# Substitutions in a minibinder against ribonuclease VapC

The target is the bacterial ribonuclease VapC.

Target sequence: MAGILLDTSALYAIADRDDKWHKGMVDAVGGRAGDRIVPVSVLVESCYLVSTYLGVAAERRLVRAVIGGDFLLEGLNLRDLERAEAVLQKYADANIGFVDASIVAVAERLKVRTIATTDRRHFQLFRPKHCSTFELLP

Starting binder sequence: VLSEEEEDEKEFKEFAREAAKEHMRNPFSPEATAFVRLLRANPALMKEFLKLAREARAAAGGSSSSEGSPSAILEKGIKVFVPNQ

Co-folded model of the target and the binder:
Amino acid sequence: MAGILLDTSALYAIADRDDKWHKGMVDAVGGRAGDRIVPVSVLVESCYLVSTYLGVAAERRLVRAVIGGDFLLEGLNLRDLERAEAVLQKYADANIGFVDASIVAVAERLKVRTIATTDRRHFQLFRPKHCSTFELLP
Amino acid sequence: VLSEEEEDEKEFKEFAREAAKEHMRNPFSPEATAFVRLLRANPALMKEFLKLAREARAAAGGSSSSEGSPSAILEKGIKVFVPNQ
Repeated sequence: MAGILLDTSALYAIADRDDKWHKGMVDAVGGRAGDRIVPVSVLVESCYLVSTYLGVAAERRLVRAVIGGDFLLEGLNLRDLERAEAVLQKYADANIGFVDASIVAVAERLKVRTIATTDRRHFQLFRPKHCSTFELLP
Repeated sequence: VLSEEEEDEKEFKEFAREAAKEHMRNPFSPEATAFVRLLRANPALMKEFLKLAREARAAAGGSSSSEGSPSAILEKGIKVFVPNQ
């Protein structure tokens, strides 16, 4: 499926114009066809980080961008949670958390192969059910 | 020409950017994130924290060493500025 799942680091980089990853992330994500998909778990974590490190005005701008349709918000269902638990168990030694596991679950359900992230180390480890490895942007 | 407070805020924003990246790789404690929020809300405390941060990085040889990392510097700031209750 054409589409890009964004992790928290990608949203943070987009939200912070002064981040060294900002331009590269915006260009890479904006240059691809398909939806820019944000799982609700990622949005919650991103809002927490953005409000903490960039401030409440930046948090409001991020929320407004989702409302305005820059990103497709994707919820989590119970099957996603069952899958995320299995991912956490499978990769217990890899220092991953629920948000990363939820991205894998959503990617499998939506058949999305492309993840936008600034931390390639975590996503290079995953072997999802629907493809051999994720394509990582930028 | 930036005022002293504006220069502190610019310096703090750069520290916070580095801290956010480290946090995303290895989440900080609730105490550390609460301290970041306290610093943002308190310009006088922010100024004293930035002085501590500059001294800690000079002693550690820069921000790229583990001792000069945002998490290490925040831990030092908590010990100095937030009494253990």

All structures and changes in binding described here are computed predictions, not measurements.

## The binder's second helix and a loop away from the interface

The first candidate, Thr33Leu in the binder's second helix, is predicted to weaken binding greatly. Threonine lies against the target's Tyr48 and hydrogen-bonds to it, whereas the leucine version cannot be placed reliably on the target. Leucine is larger and has no hydroxyl, so crowding or the missing hydrogen bond could be responsible. The starting design remains the running best.

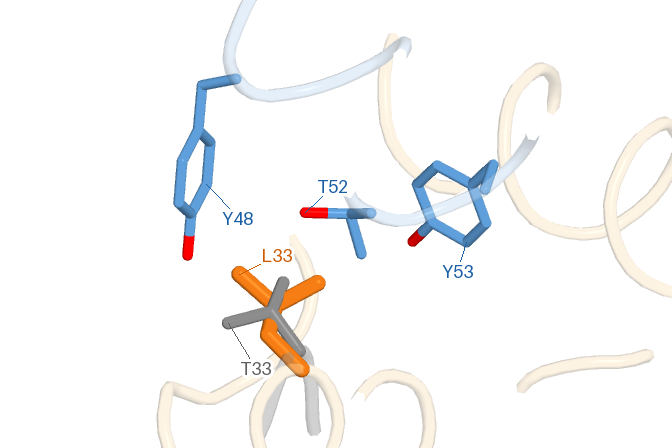
Thr33Leu near the target's Tyr48, Thr52 and Tyr53, with the old side chain in gray, the new one in orange and target residues in blue. Here and below, any dashes link polar atoms that lie close in one sampled model; the text goes by what most predictions agree on, which may be fewer bonds.

Ser64Gly leaves predicted binding essentially unchanged. This position sits in a binder loop rich in glycine and serine, and neither residue makes lasting contact with the target, which probably explains the indifference. The substitution is not kept.

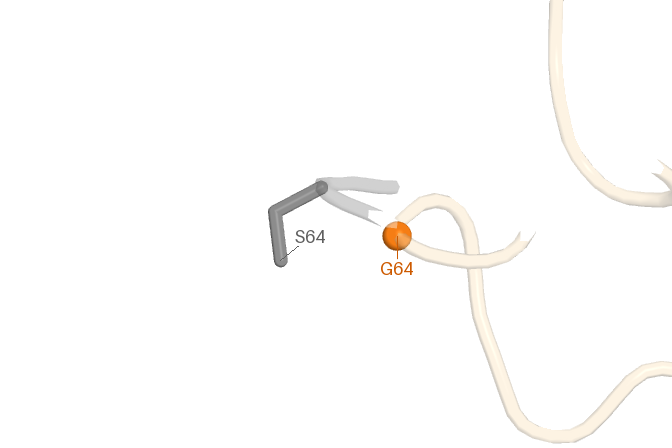
Ser64Gly, with no target residue close enough to be drawn.

With Arg40Thr, back in the second helix, predicted binding is much weaker. The arginine rests on the target's Leu54 and hydrogen-bonds to the backbone of Tyr53 and Leu54, at the end of a target helix. Backbone carbonyls at a helix end often lack partners and suit a long, positively charged donor. Threonine is probably too short to reach them, and its binding mode is uncertain.

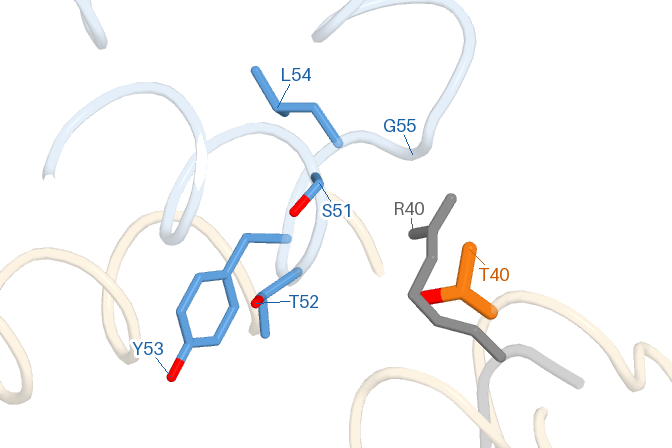
Arg40Thr beside target residues Ser51 through Gly55.

Arg40Leu is also predicted to weaken binding sharply, and it yields no dependable arrangement of the complex. Leucine could in principle offer a nonpolar surface to the target's Leu54, but its side chain cannot donate hydrogen bonds. Hydrophobic contact alone seems unable to replace the arginine, which stays.

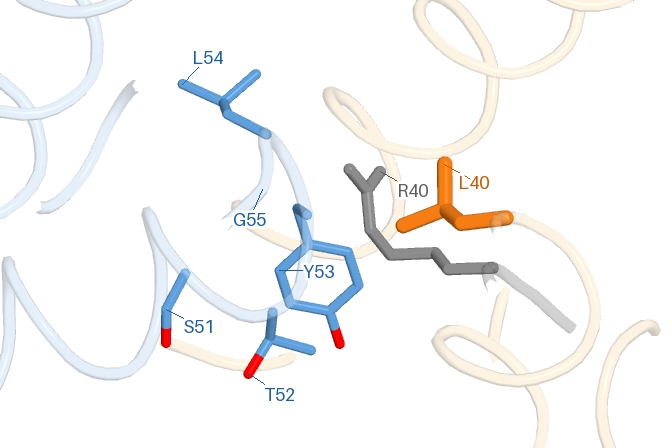
Arg40Leu with the target's Tyr53, Leu54 and their neighbors.

## Both binder helices against the target's Tyr48 to Leu54 stretch

His23Phe, in the binder's first helix, makes predicted binding far weaker. Histidine nestles against the target's Leu49 and Tyr53 and forms a hydrogen bond with the tyrosine. Phenylalanine preserves a flat ring but is slightly larger and lacks the ring nitrogens. No trustworthy complex emerges, which suggests that aromatic character is not enough here.

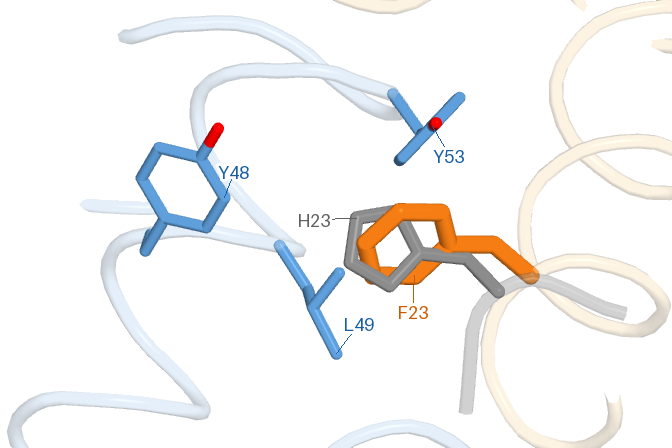
His23Phe near the target's Tyr48, Leu49 and Tyr53.

For Val36Glu, in the second helix, the prediction is a large loss of binding. Valine makes close nonpolar contact with the target's Thr52 and Tyr53, while the glutamate version has no well-defined position on the target. A likely reason is the cost of taking a carboxylate out of water and pressing it against uncharged neighbors.

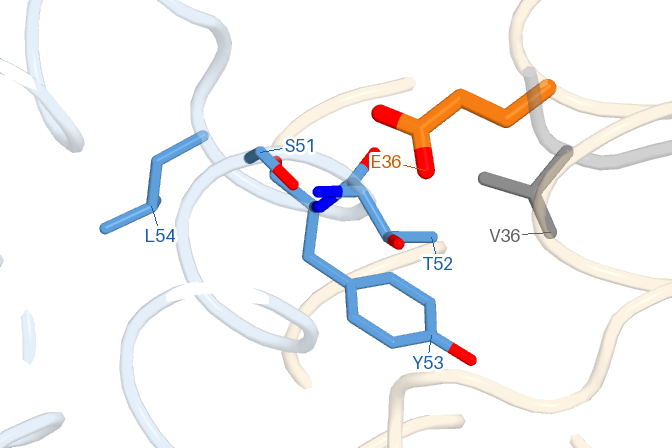
Val36Glu, laid onto the earlier design's pose, beside the target's Ser51 through Leu54.

Arg40Glu is predicted to weaken binding severely. It exchanges a positive hydrogen-bond donor for a negative acceptor, which would be poorly matched to the backbone oxygens of the target's Tyr53 and Leu54. The docking is too uncertain to show such repulsion, and since neutral replacements also fare badly, losing the arginine may be explanation enough.

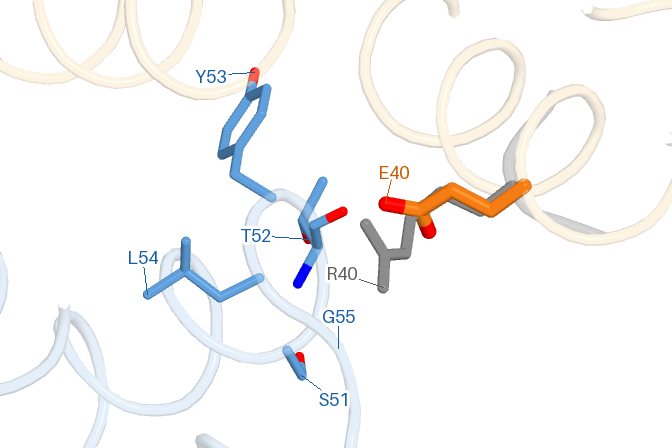
Arg40Glu, laid onto the earlier design's pose, next to the target's Ser51 through Gly55.

Predicted binding is weaker with Arg40Ser, though less drastically so. Serine only grazes the target's Thr52, and the backbone hydrogen bonds and the contact with Leu54 are gone. The binder's Thr33 also stops leaning on the target's Tyr48. Serine appears too short to do the arginine's job, although its small size may let the rest of the helix settle nearby.

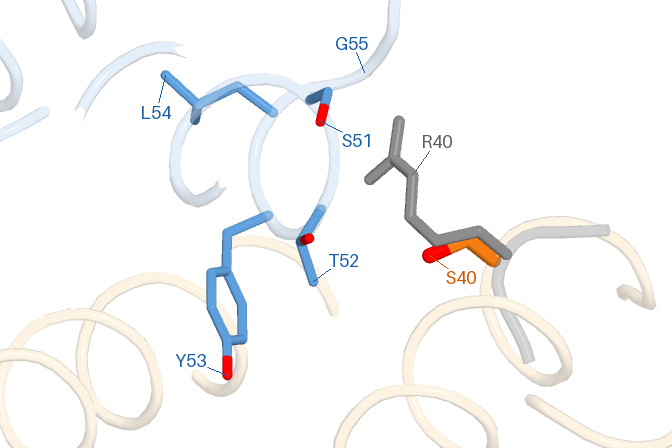
Arg40Ser with the target's Thr52, Tyr53 and Leu54 among the residues drawn.

One helical turn away, Arg37Ser is predicted to weaken binding by a wide margin. This binder arginine lies along the target's Thr52 and hydrogen-bonds to both Ser51 and Thr52. With serine, the binder's placement becomes doubtful. Serine can form hydrogen bonds too, but it probably lacks the reach and the contact surface. The starting design is still the running best.

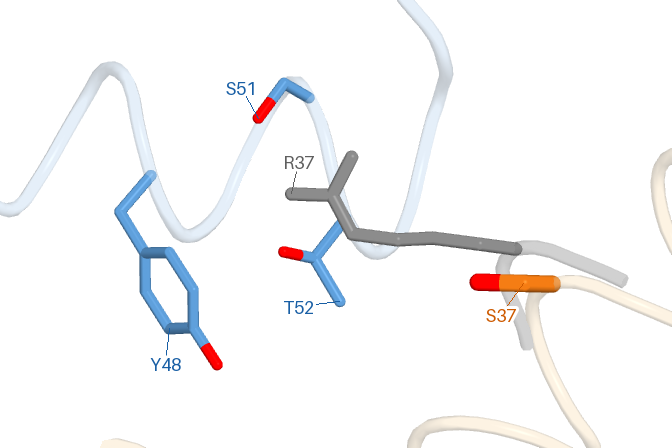
Arg37Ser near the target's Tyr48, Ser51 and Thr52.

## The binder's contacts around the target's Tyr12 and Tyr53

The next candidate, Met24Trp in the first helix, has much weaker predicted binding. Methionine fits among the target's Ser9, Tyr12 and Leu49, where a slim, flexible chain can adapt to its surroundings. Tryptophan is hydrophobic as well, but its rigid double ring may be the wrong shape for that space. The complex cannot be modelled with any assurance.

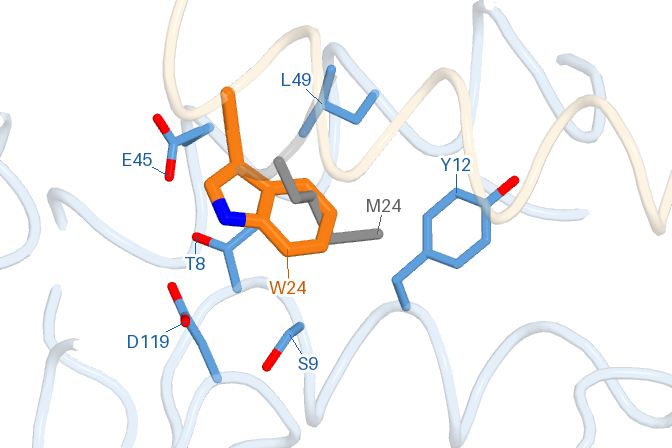
Met24Trp among the target's Ser9, Tyr12, Leu49 and nearby residues.

Ala20Pro is predicted to weaken binding dramatically. The binder's small alanine sits snugly against the target's Tyr12 and Tyr53, and the proline version finds no convincing fit. Proline lacks the backbone NH needed within a helix, so it plausibly distorts the first helix just where it meets these rings.

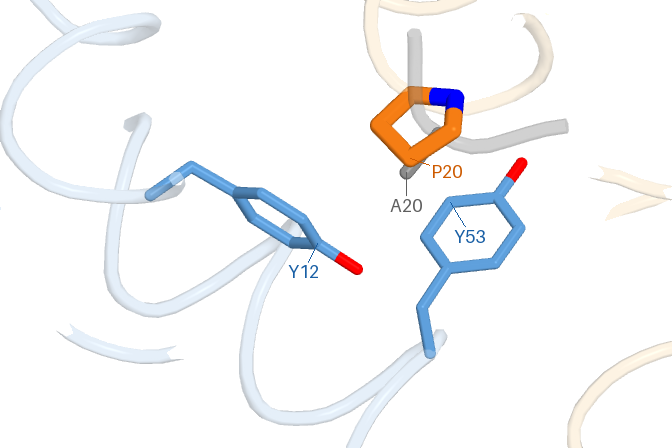
Ala20Pro beside the target's Tyr12 and Tyr53.

In the second helix, Arg40Gln weakens predicted binding, by a margin that is clear but not extreme. Glutamine retains some length and can donate hydrogen bonds, yet it is neutral and shorter than arginine. Its complex is too uncertain to tell whether it reaches the backbone of the target's Tyr53 and Leu54. Being a donor does not seem sufficient.

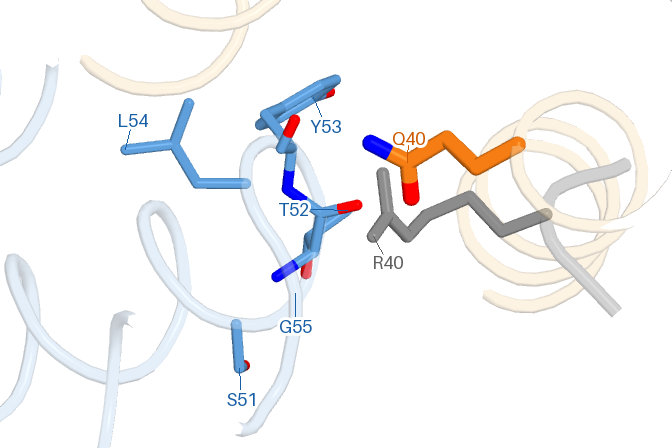
Arg40Gln facing the target's Ser51 through Gly55.

With His23Val, predicted binding falls steeply. Valine has neither the ring that meets the target's Leu49 and Tyr53 nor a group that could hydrogen-bond to Tyr53, and the binder's orientation is left unresolved. Together with the phenylalanine result, this suggests that the position needs histidine's combination of shape and polarity.

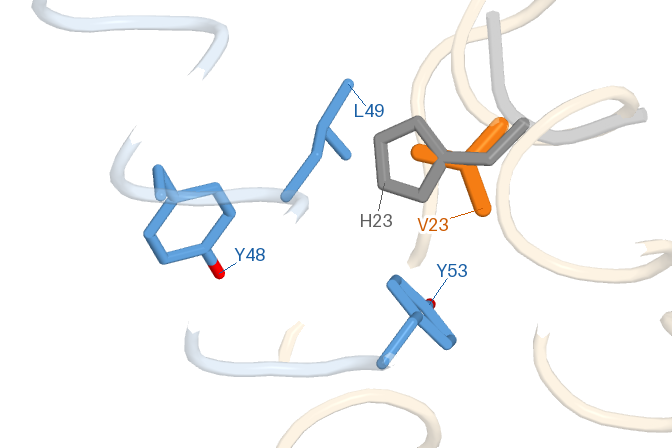
His23Val with the target's Tyr48, Leu49 and Tyr53.

Arg40Ile gives far weaker predicted binding, again without a credible bound structure. Like leucine, isoleucine has no side-chain donor for the target's backbone near Leu54. Small, hydrophobic, acidic and neutral polar replacements have all fallen short, so arginine's length, charge and hydrogen bonding probably matter together.

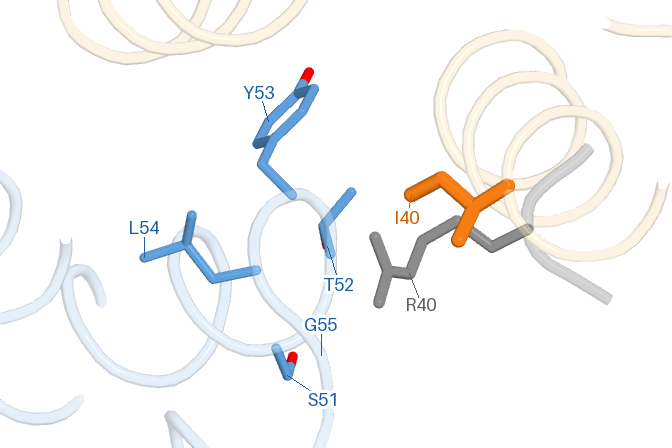
Arg40Ile next to the target's Tyr53, Leu54 and Gly55.

Met24Leu is predicted to weaken binding, though less than tryptophan does. Leucine keeps the contacts with the target's Ser9 and Leu49 but loses the one with Tyr12. Elsewhere, the binder's Lys21 loses its salt bridge to the target's Asp19, and the binder's Arg40 its hydrogen bond to the backbone of Leu54. A branched chain may seat the binder differently from methionine's longer, unbranched one. The running best is unchanged.

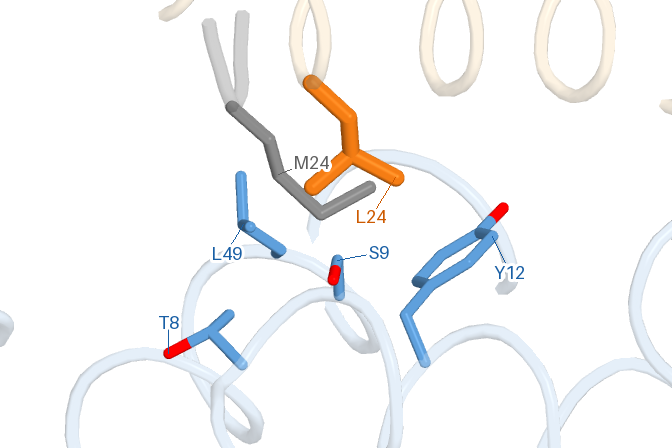
Met24Leu near the target's Thr8, Ser9, Tyr12 and Leu49.

## The binder's first helix and the loop that follows it

Lys21Tyr is predicted to strengthen binding. The lysine forms a salt bridge with the target's Asp19. Tyrosine keeps that partner through a hydrogen bond and also lies against the target's Tyr12, Asp19, Trp21 and Thr118. This broader contact, much of it with aromatic neighbors, seems to outweigh both the lost charge pair and some lost packing between the binder's Thr33 and the target's Tyr48. The candidate becomes the running best.

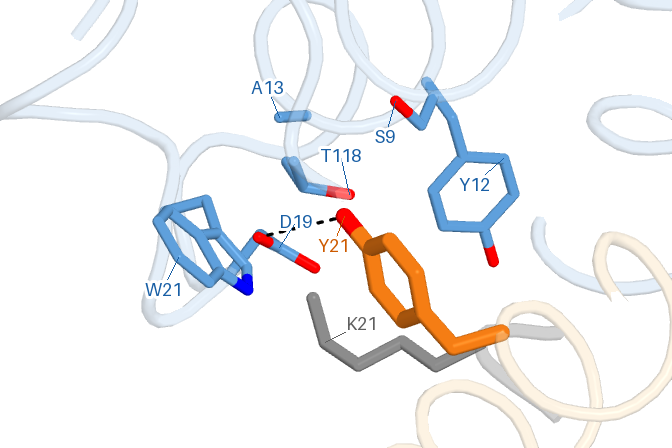
Lys21Tyr among the target's Tyr12, Asp19, Trp21 and Thr118.

Made on that design, Arg17Asn gives stronger predicted binding. Here the binder's arginine forms salt bridges with the target's Asp16 and Asp19 and touches Asp18 and Asp19, whereas asparagine simply hydrogen-bonds to Asp19. The contacts alone do not explain the gain. Exposed salt bridges can be worth little once the costs of shedding water and fixing a long side chain are paid, which may contribute. The running best now carries both Tyr21 and Asn17.

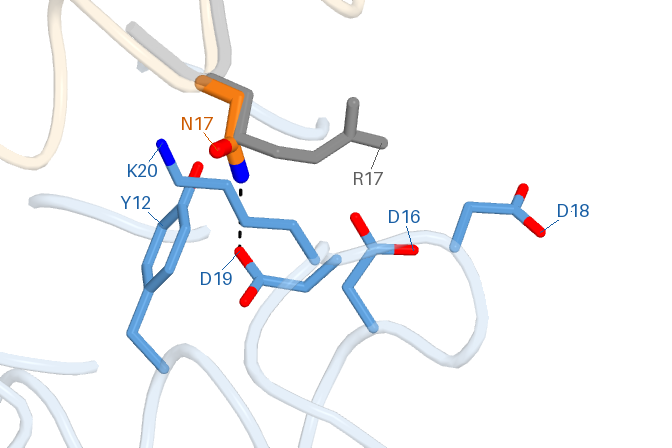
Arg17Asn beside the target's Asp16, Asp18 and Asp19.

Tyr21Ile makes predicted binding much weaker than that of the running best. In this design the binder's tyrosine contacts the target's Tyr12, Asp19 and Trp21 and hydrogen-bonds to Asp19, while the isoleucine version is not docked reliably. Lysine and tyrosine can both reach Asp19 with a polar tip, and isoleucine cannot, so hydrophobic bulk by itself appears inadequate. Tyr21 is retained.

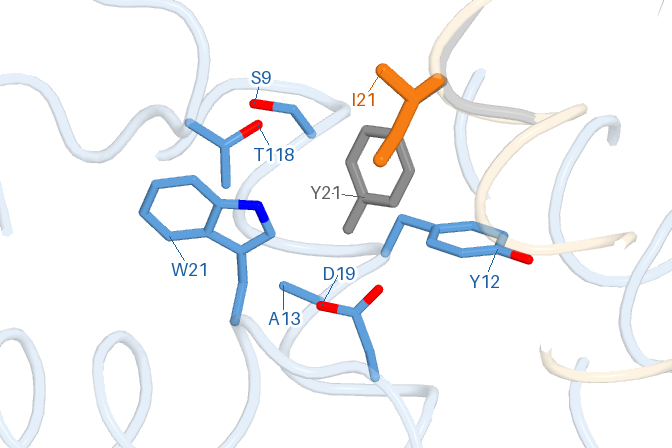
Tyr21Ile with the target's Tyr12, Asp19, Trp21 and Thr118.

Phe28Met, in the loop between the binder's first two helices, is predicted to strengthen binding. Phenylalanine presses against the target's Tyr53, while methionine only brushes it, so added contact is not the explanation. A more flexible side chain might let the loop or neighboring helices settle better, but that is conjecture. The substitution joins Tyr21 and Asn17 in the running best.

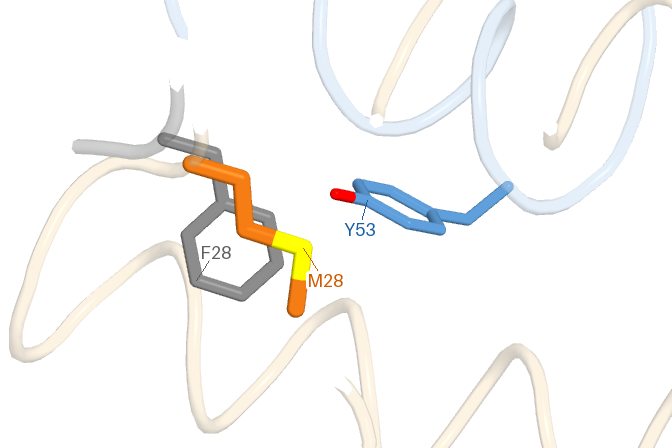
Phe28Met near the target's Tyr53.

## The resulting complex

The overall best design combines Arg17Asn, Lys21Tyr and Phe28Met. Its predicted binding is far stronger than that of the starting design, and its interface is modelled with confidence.

Final binder sequence: VLSEEEEDEKEFKEFANEAAYEHMRNPMSPEATAFVRLLRANPALMKEFLKLAREARAAAGGSSSSEGSPSAILEKGIKVFVPNQ

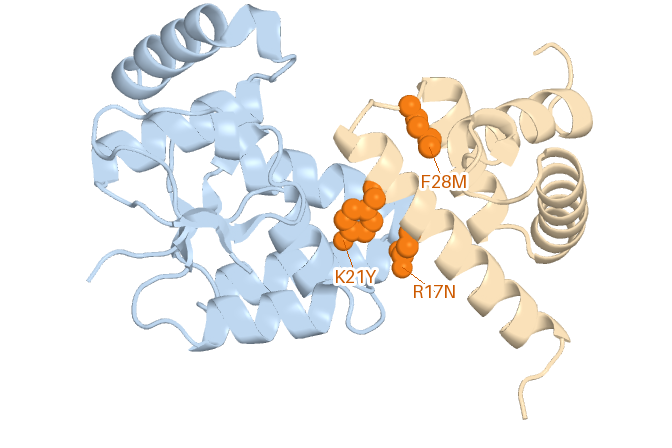
The whole final complex, with the target in pale blue, the binder in pale orange and the side chains that differ from the start as orange spheres.

## What the predictions favor against VapC

The predictions favor a close fit between the binder's first helix and the target's Tyr12, Leu49 and Tyr53. On the binder, this means small, helix-friendly alanines at 19 and 20 (only the latter was tested), a polar histidine ring at 23 to hydrogen-bond with Tyr53, and a flexible, unbranched methionine at 24. Position 21 does best with tyrosine, whose ring meets the target's Tyr12 and Trp21 while its hydroxyl can serve Asp19.

On the second helix, they favor a small hydrogen-bonding threonine at 33 for the target's Tyr48, a compact nonpolar valine at 36 against Thr52 and Tyr53, and arginines at 37 and 40. Arg37 hydrogen-bonds to the target's Ser51 and Thr52. In the final model Arg40 binds the backbone of those same residues and rests on Gly55, so its partners shift while its role as a backbone donor persists.

At the edges, asparagine is preferred to arginine at binder position 17 and methionine to phenylalanine at 28, although neither is among the final model's main contacts. There, the binder's Lys13 forms the salt bridges to the target's Asp16 and Asp18, and the binder's Arg25 sits close to the like-charged Arg121 of the target. Neither position was tested.

The predictions argue against proline at binder position 20, purely nonpolar residues at 21, 23 or 33, bulky or branched replacements at 24, a negative charge at 36, and shorter side chains at 37 or 40. Across this interface, well-fitted side chains with suitably placed polar groups fare better than added hydrophobicity alone.